# An antibody Fv against gluconokinase

The target is gluconokinase from Alphaproteobacteria.

Target sequence: MDAIVVMGVAGCGKTSVGEELARRLGWQFLEGDGFHPPENIAKMSAGIPLQDEDRWGWLDTIAAHIVLAKEAKAPVVVSCSG

Starting Fv, with each chain numbered sequentially: VH: QVQLQESGPGLVKPSETLSLTCTVSGGSISKDYYDWGWIRQPPGKGLEWIGSIDRRGRTEYNPSLKSRVTISVDTSKNQFSLKMNSMTAADTAVYYCARMLKYSDEFYSTGYTYVFSYWGQGTLVTVSS VL: QSALTQPPSVSGAPGQRVAISCTGSSAVDLESIGVHWYQQLPRTAPKLLIYGNDHRMSGVPDRFSGSQSGTSASLVITGLQPEDEADYFCQSADDSTDAEVFGTGTKVTVL

Co-folded model of the target and the binder:
Amino acid sequence: MDAIVVMGVAGCGKTSVGEELARRLGWQFLEGDGFHPPENIAKMSAGIPLQDEDRWGWLDTIAAHIVLAKEAKAPVVVSCSG
Amino acid sequence: QVQLQESGPGLVKPSETLSLTCTVSGGSISKDYYDWGWIRQPPGKGLEWIGSIDRRGRTEYNPSLKSRVTISVDTSKNQFSLKMNSMTAADTAVYYCARMLKYSDEFYSTGYTYVFSYWGQGTLVTVSS
Amino acid sequence: QSALTQPPSVSGAPGQRVAISCTGSSAVDLESIGVHWYQQLPRTAPKLLIYGNDHRMSGVPDRFSGSQSGTSASLVITGLQPEDEADYFCQSADDSTDAEVFGTGTKVTVL
Repeated sequence: MDAIVVMGVAGCGKTSVGEELARRLGWQFLEGDGFHPPENIAKMSAGIPLQDEDRWGWLDTIAAHIVLAKEAKAPVVVSCSG
Repeated sequence: QVQLQESGPGLVKPSETLSLTCTVSGGSISKDYYDWGWIRQPPGKGLEWIGSIDRRGRTEYNPSLKSRVTISVDTSKNQFSLKMNSMTAADTAVYYCARMLKYSDEFYSTGYTYVFSYWGQGTLVTVSS
Repeated sequence: QSALTQPPSVSGAPGQRVAISCTGSSAVDLESIGVHWYQQLPRTAPKLLIYGNDHRMSGVPDRFSGSQSGTSASLVITGLQPEDEADYFCQSADDSTDAEVFGTGTKVTVL
């Protein structure tokens, strides 16, 4: 098993669960919400909801980090908002 | 395991167009979340990124080469290609294709770079009259 | 002028430690973007060793390590071995043009 993705709405405790899971497994932890591109950050800061089209680049970045972790044999828990 | 192989002519005359193809095996250009790139290395010198293409055909180019470079993808053949116009002796180099992965260093990062995770073996292109 | 500068060469005897610096110009913000390292053995393609400053790829010996501080990154090889004789390139991105940039390259010679 190379990755676990912990998903939930903002504020649901997914980061705390993901960090504890990574600790128990001895795996890395990645905060998936931290990979949003600047345009998404700008929208959220202005109170503008993201659309599905805004999320594809963000999800591609998360997937790339999971692939790199797999190829480095350094398994990861990733948290991200649903 | 993903493998990449360059193909094309090893000799190009000055002012002509270079055309190279990279064939991908052990992976799928249309289904995978990778970008695909071209890099060159003049003999005895360093590496220069030429450009990249994603599965939807969107390209990025090195600004220094952009005016004469076109990268394209053929998902039905699982291939991507490089065309470079107006070749000169300065363009003599080993040309590599590579799989590229977008990488952000830190949480809430404002920048990104690509990781060139798998490379083809390279093909020498000589520009000579 | 290269955006990522490396020493042209470093050398060491077997068992010794060598370090390869990679210094970014103002156009390359290594603190924000990160640095990747590649080994190129003679007459072969480059091979990814380390991504994101310090993450070793599978199969890379732990005597290879990377770090980043300020405007510079470093690749360190401890316990230098004859098979480490190669060219080493750092790589990042130019923030102003979004171009990927490779360092000038360093030849490691094992004495």

All structures and effects on binding described here are computed rather than measured, and they may be mistaken.

## CDR-H3 and the neighboring light chain

The first mutant, H:K102Y, is expected to be a weaker binder than the starting design. H:Lys102, in CDR-H3, only grazes the target's Thr61, Ala64 and His65 (residues without an H: or L: prefix are always the target's). With tyrosine there, no reliable pose emerges. A rigid ring may fit beside this helix less easily than a flexible lysine, but such light contacts do not settle the cause.

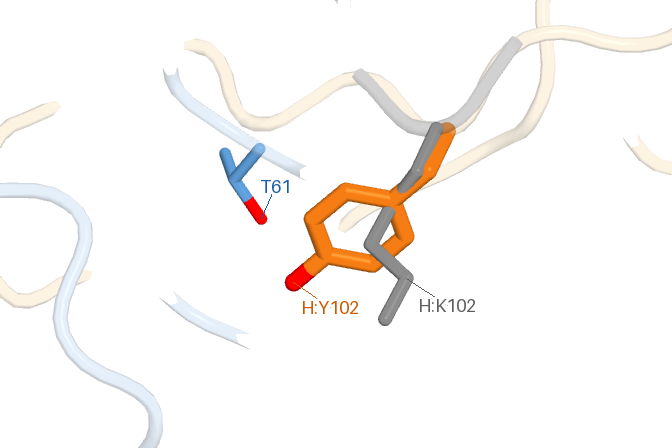
H:K102Y near Thr61, with the old side chain in gray, the new one in orange and the target in blue. These views use one predicted model apiece and draw its polar contacts as dashes; a bond that most other predictions lack is treated as absent in the text.

Combining H:V115L with L:Y51P is predicted to be severely damaging. H:Val115 in CDR-H3 and L:Tyr51 in the light-chain framework both rest against Leu68, and the mutant cannot be placed on the target with confidence. Leucine changes the shape of one partner, while proline removes the other's ring and restricts its backbone. Either could disturb the fit around Leu68.

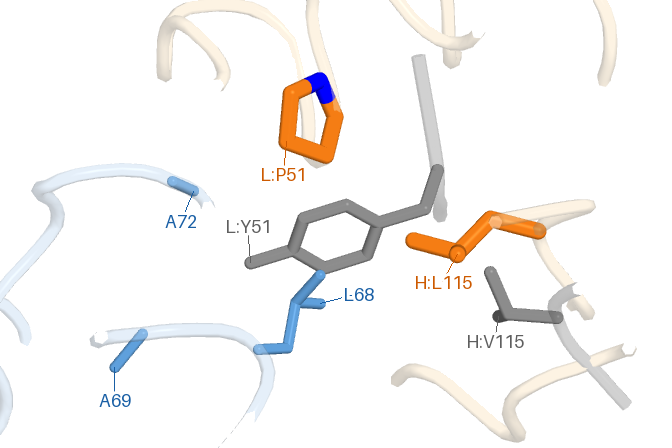
L:Y51P and H:V115L beside Leu68, Ala69 and Ala72.

H:T110G together with L:Y51W is strongly disfavored by the calculation. Beforehand, H:Thr110 in CDR-H3 brushes Pro38 and L:Tyr51 lies against Leu68; afterward, the binding mode is uncertain. Tryptophan might crowd Leu68, or glycine might loosen the loop, and the pairing leaves both possibilities open.

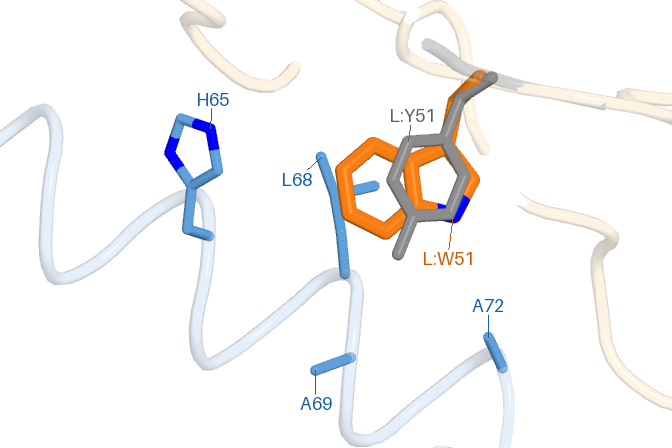
L:Y51W with His65, Leu68, Ala69 and Ala72.

## The target surface around Gly34

The mutant carrying H:S104Q and H:F107Y, both in CDR-H3, outperforms the starting design in silico by a wide margin. H:Ser104 makes a hydrogen bond to His65 through its backbone. Glutamine keeps that bond, reaches the backbone of Gly34 with another and leans on Phe35. H:Tyr107 retains the phenylalanine's packing on Glu31 and Gly34, extends it to Leu30 and Phe35, and hydrogen bonds to the backbone of Glu31.

Elsewhere, H:Tyr108 gains contact with Asp33 and H:Thr110 with Pro38, while H:Tyr33 eases off Asp60 and H:Tyr118 off Glu71. The new amide and hydroxyl appear well suited to a patch that offers backbone polar groups beside nonpolar side chains, though neither mutation can take the credit alone. Both are kept, making this the best design so far.

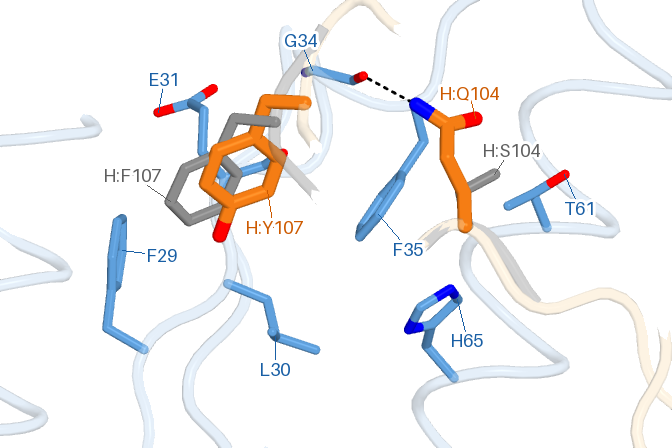
H:F107Y and H:S104Q among Phe29, Leu30, Glu31, Gly34, Phe35, Thr61 and His65.

Adding H:E106Q is predicted to be damaging. H:Glu106 in CDR-H3 hardly meets Gly34, whereas glutamine settles against Leu30 and Phe35 and hydrogen bonds to the Glu31 backbone. H:Gln104 also gains a bond to the backbone of His36. However, H:Tyr107 loses its own bond to Glu31 and its packing on Glu31 and Gly34. The glutamine seems to compete for a site that the tyrosine fills better.

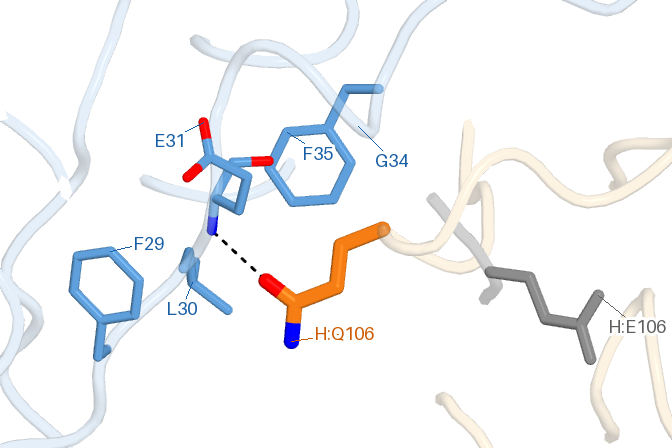
H:E106Q near Phe29, Leu30, Glu31, Gly34 and Phe35, with the old binder laid onto the new pose.

## Along the helix from Asp60 to Ala72

The calculation disfavors the CDR-H3 pair H:R99I and H:Y118F. H:Arg99 forms a salt bridge with Glu71, which H:Tyr118 touches lightly. Neither replacement holds a lasting contact with the target, and the backbone hydrogen bond between L:Ser58 and Glu71 disappears too. Nonpolar side chains offer a carboxylate neither charge nor hydrogen bonds, so the lost salt bridge is a likely, though not isolated, cause.

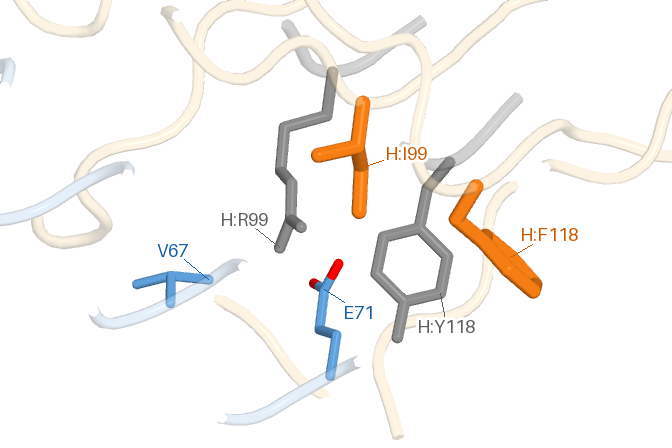
H:R99I and H:Y118F opposite Val67 and Glu71.

With H:D32S, in CDR-H1, the Fv is expected to be a stronger binder. H:Asp32 has no persistent partner on the target, but serine hydrogen bonds to Asp60, and the adjacent H:Tyr33 regains its packing there. Replacing a negative charge near Asp60 with a neutral donor plausibly outweighs two losses: the salt bridge from H:Arg55 to Asp60, and the packing of H:Tyr34 on Val67. H:Ser32 becomes part of the best design so far.

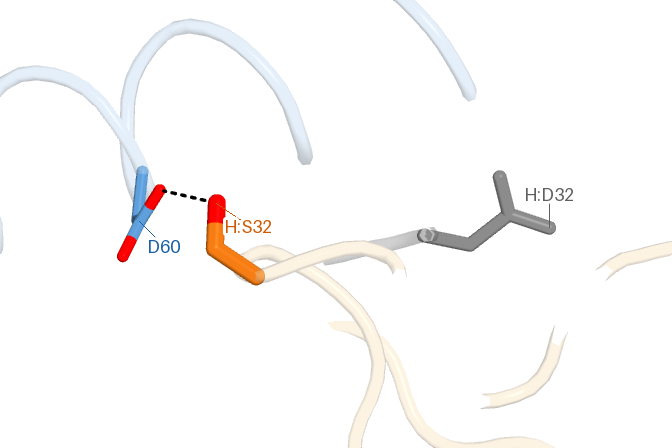
H:D32S next to Asp60, with the old binder laid onto the new pose.

H:K102V with H:F116D underperforms badly in silico. H:Lys102 skims Thr61, Ala64 and His65, H:Phe116 has no regular target contact, and the mutant yields no trustworthy pose. Exchanging an aromatic residue for a charge could unsettle the base of CDR-H3, but losing the lysine may matter as well.

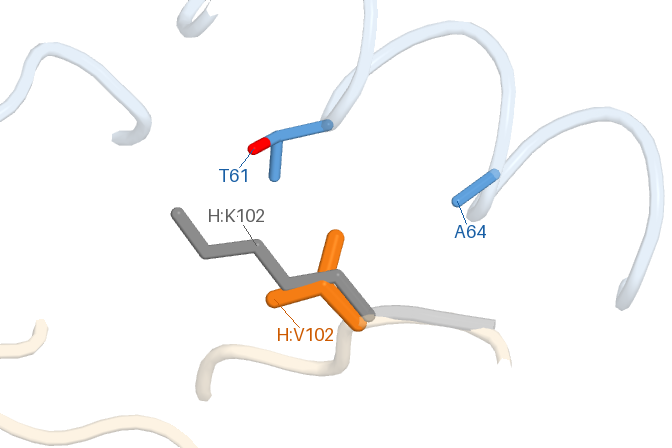
H:K102V beside Thr61 and Ala64.

H:Y103W is predicted to be tolerated, with no clear gain or loss. Tyrosine and tryptophan at this CDR-H3 position both lie against His65, which suggests that either ring supplies the surface needed. The tyrosine stays.

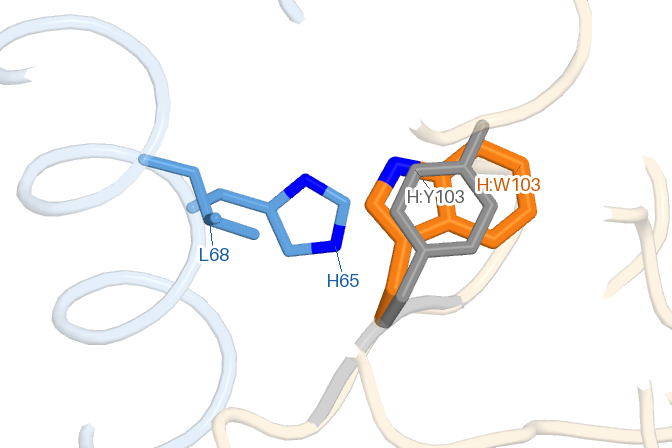
H:Y103W with His65 and Leu68.

Back in CDR-H1, H:Y34R is expected to give a weaker binder. By now H:Tyr34 has only a glancing contact with Val67, and arginine finds no stable partner, although H:Tyr118 moves back against Glu71. A charge is a poor match for valine, and the ring may help support the binder's loops, but the contacts explain little here.

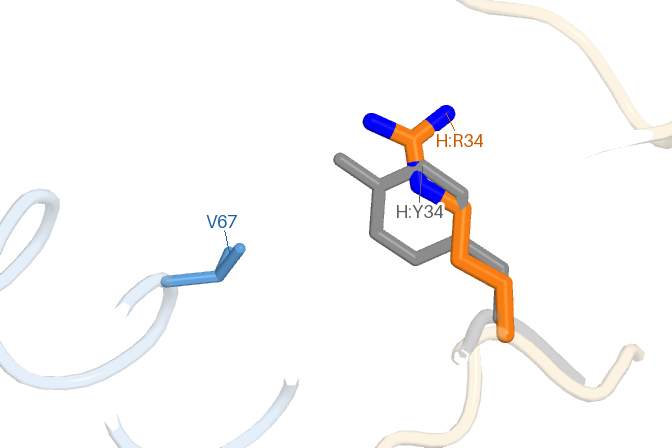
H:Y34R near Val67.

## The rim at Glu71, Ala72 and Lys73

The calculation is indifferent to L:S58G in CDR-L2. L:Ser58 rests on Ala72 and Lys73, where the target's helix gives way to a loop. Glycine gives up that packing but makes a backbone-to-backbone hydrogen bond with Glu71, as the serine also can. The side chain therefore seems to contribute little, and the mutation is not carried forward.

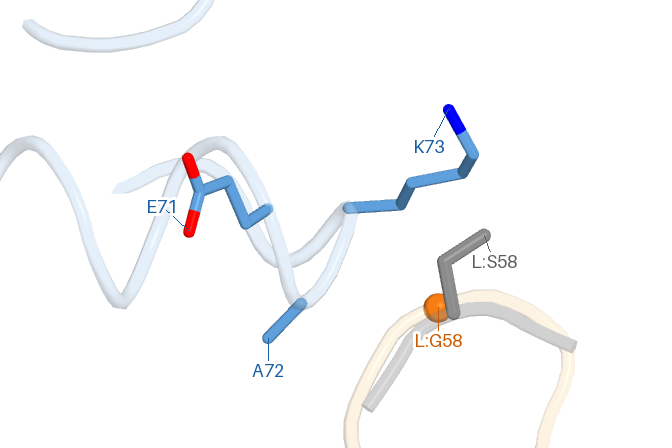
L:S58G alongside Glu71, Ala72 and Lys73.

H:S117R, near the end of CDR-H3, performs about as well in silico as the best design so far. Serine and arginine both make only marginal contact with Glu71, while L:Met57 picks up packing on Ala72. No new salt bridge forms, so a positive charge merely placed near the glutamate appears to add nothing. H:Ser117 remains.

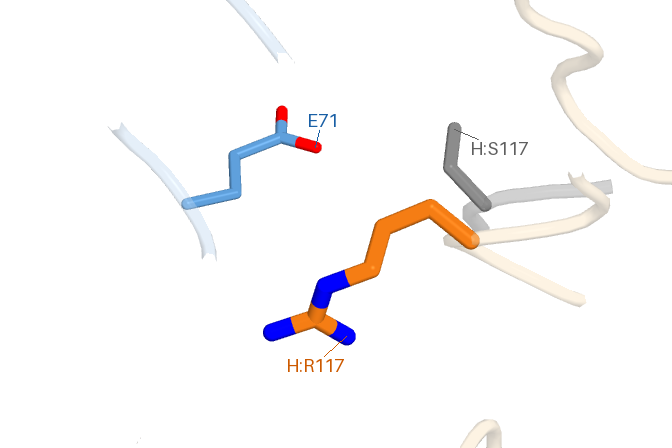
H:S117R near Glu71.

The conservative CDR-L2 mutation L:R56K is predicted to be neutral. Both residues just reach Ala72 and both are positively charged, so little changes at this edge of the interface. The arginine is retained.

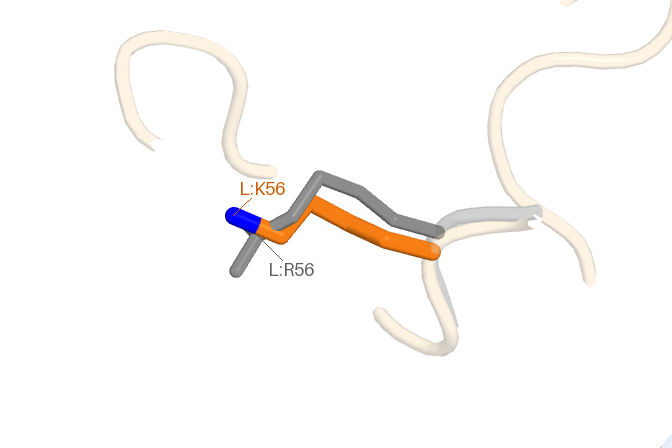
L:R56K, with no target residue close enough to be drawn.

Pairing H:R99Y with H:K102S is expected to produce a much weaker binder. Tyrosine reduces the salt bridge with Glu71 to a hydrogen bond, and H:Ser117 adds another bond to that glutamate. H:Ser102 grazes Thr61, Ala64 and His65 just as the lysine does. Farther along the helix, H:Arg55 recovers its salt bridge with Asp60, but H:Ser32 loses its bond there and H:Tyr33 leaves Val67. Neutral donors may be poor substitutes for arginine at Glu71, although the two mutations, each removing a positive charge, cannot be separated.

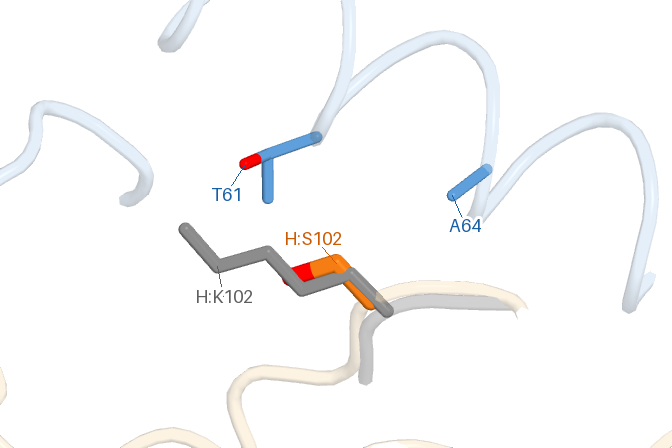
H:K102S beside Thr61 and Ala64.

## Nonpolar packing on the helix and near Gly34

H:Y33V in CDR-H1 is favored by the calculation. The tyrosine stretches across Asp60, Ala63 and Val67, whereas valine sits on Ala63 and Ala64. Two alanines leave a shallow nonpolar patch on the helix, and a compact branched side chain probably fits it more snugly than a long ring. The best design so far now includes H:Val33.

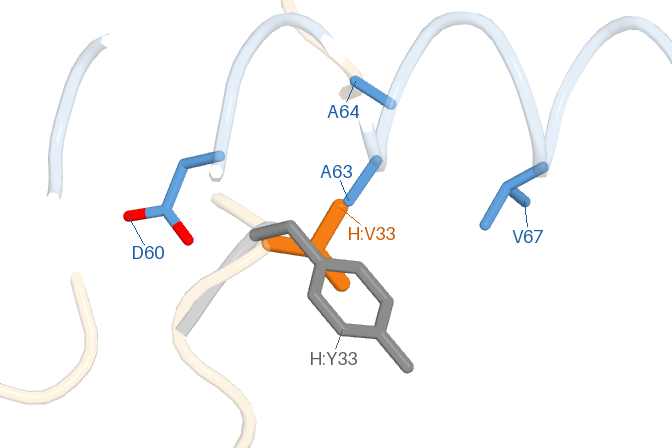
H:Y33V against Asp60, Ala63, Ala64 and Val67.

On its own, H:V115L is predicted to be highly damaging. Leucine still packs on Leu68, as valine does, and H:Lys102 gains a hydrogen bond to Thr61, but L:Ser58 loses its backbone bond to Glu71. The longer side chain may push the helix slightly away from the light chain, although these contact changes look modest for so large an effect. This mutation could also account for much of the earlier result with L:Y51P.

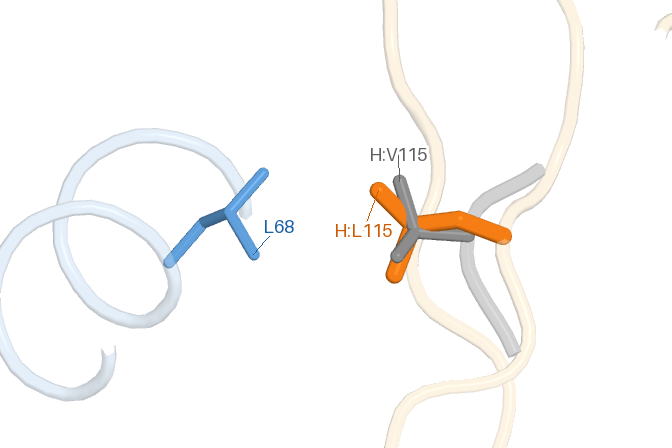
H:V115L against Leu68.

H:Y108P underperforms the best design so far in silico. H:Tyr108 in CDR-H3 covers Asp33, Gly34 and Ile41 and shares a backbone-to-backbone hydrogen bond with Gly34. Proline has neither the ring nor a backbone NH, and it keeps no consistent contact. The loop rearranges: H:Glu106 meets Phe35 and H:Tyr107 takes up a backbone bond with Gly34. Meanwhile H:Gln104 loses its bond to Gly34, and H:Tyr107 loses both its bond and its packing at Glu31. H:Tyr108 thus seems to hold its neighbors in register.

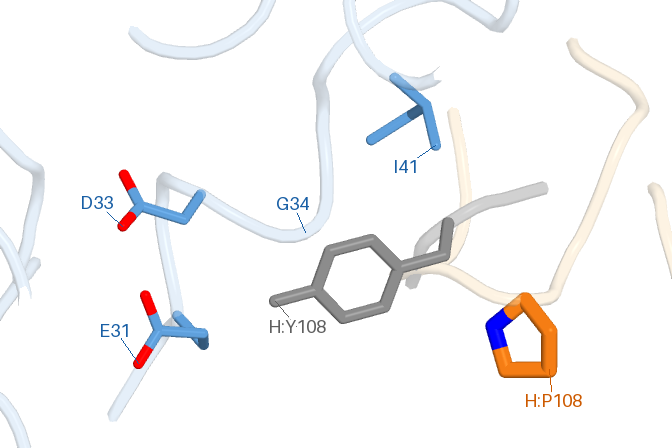
H:Y108P with Glu31, Asp33, Gly34 and Ile41.

The combination of H:V33Y and H:E106Q is disfavored by the calculation. The restored tyrosine trades valine's fit on Ala63 and Ala64 for contact with Asp60, Ala63 and Val67. H:Gln106 again lies on Leu30 and Phe35 and bonds to the Glu31 backbone, and H:Gln104 again reaches the His36 backbone. H:Tyr107 once more loses its hold on Glu31 and Gly34. The result agrees with the separate comparisons at both positions.

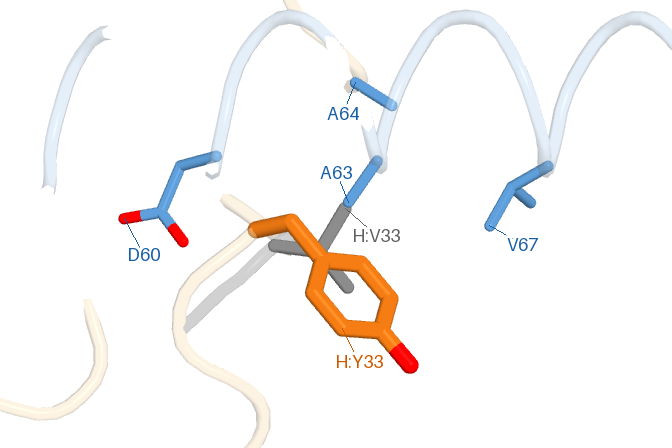
H:V33Y over Asp60, Ala63, Ala64 and Val67.

## The whole interface

The best design overall carries H:D32S, H:Y33V, H:S104Q and H:F107Y, with the light chain unchanged. It is expected to be a much stronger binder than the starting Fv, and its interface is modelled with confidence.

Final sequence: VH: QVQLQESGPGLVKPSETLSLTCTVSGGSISKSVYDWGWIRQPPGKGLEWIGSIDRRGRTEYNPSLKSRVTISVDTSKNQFSLKMNSMTAADTAVYYCARMLKYQDEYYSTGYTYVFSYWGQGTLVTVSS VL: QSALTQPPSVSGAPGQRVAISCTGSSAVDLESIGVHWYQQLPRTAPKLLIYGNDHRMSGVPDRFSGSQSGTSASLVITGLQPEDEADYFCQSADDSTDAEVFGTGTKVTVL

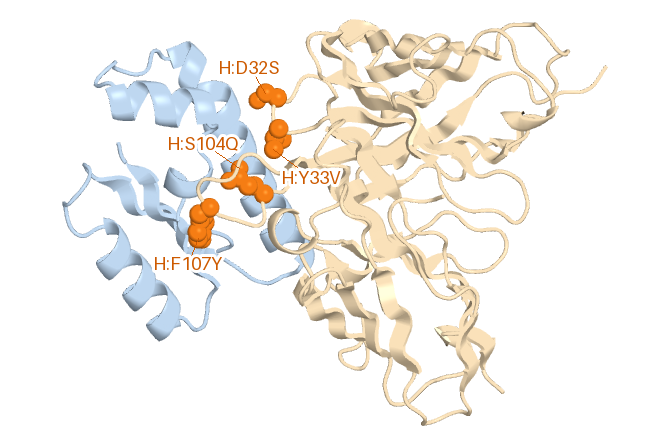
The whole final complex, with the target in pale blue, the binder in pale orange and the side chains that differ from the start as orange spheres.

The predictions favor a binder that grips two neighboring surfaces of this target. From Glu31 to Phe35, they favor side chains that both pack and hydrogen bond to the target's backbone. H:Gln104 and H:Tyr107 do this as a pair, supported by the ring and backbone of H:Tyr108. Proline at H:108 and a competing glutamine at H:106 are both disfavored.

Along the helix, the preferred chemistry follows the target's surface: a small neutral donor at H:32 for Asp60, a compact nonpolar residue at H:33 for Ala63 and Ala64, and an aromatic ring at H:103 for His65. Leu68 is enclosed by H:Leu101, H:Val115 and L:Tyr51, where even the step from valine to leucine carries a large predicted cost. Glu71 appears best served by its salt bridge with H:Arg99, with L:Met57 and the backbone of L:Ser58 alongside.

The calculations also argue against an acidic residue at H:32 and an arginine at H:34. Every mutant that replaces H:Arg99, H:Lys102 or L:Tyr51 fares worse, so these are best left alone, although only the lysine is tested by itself. The rim positions H:117, L:56 and L:58 accept the substitutions tried, but with no predicted gain in binding.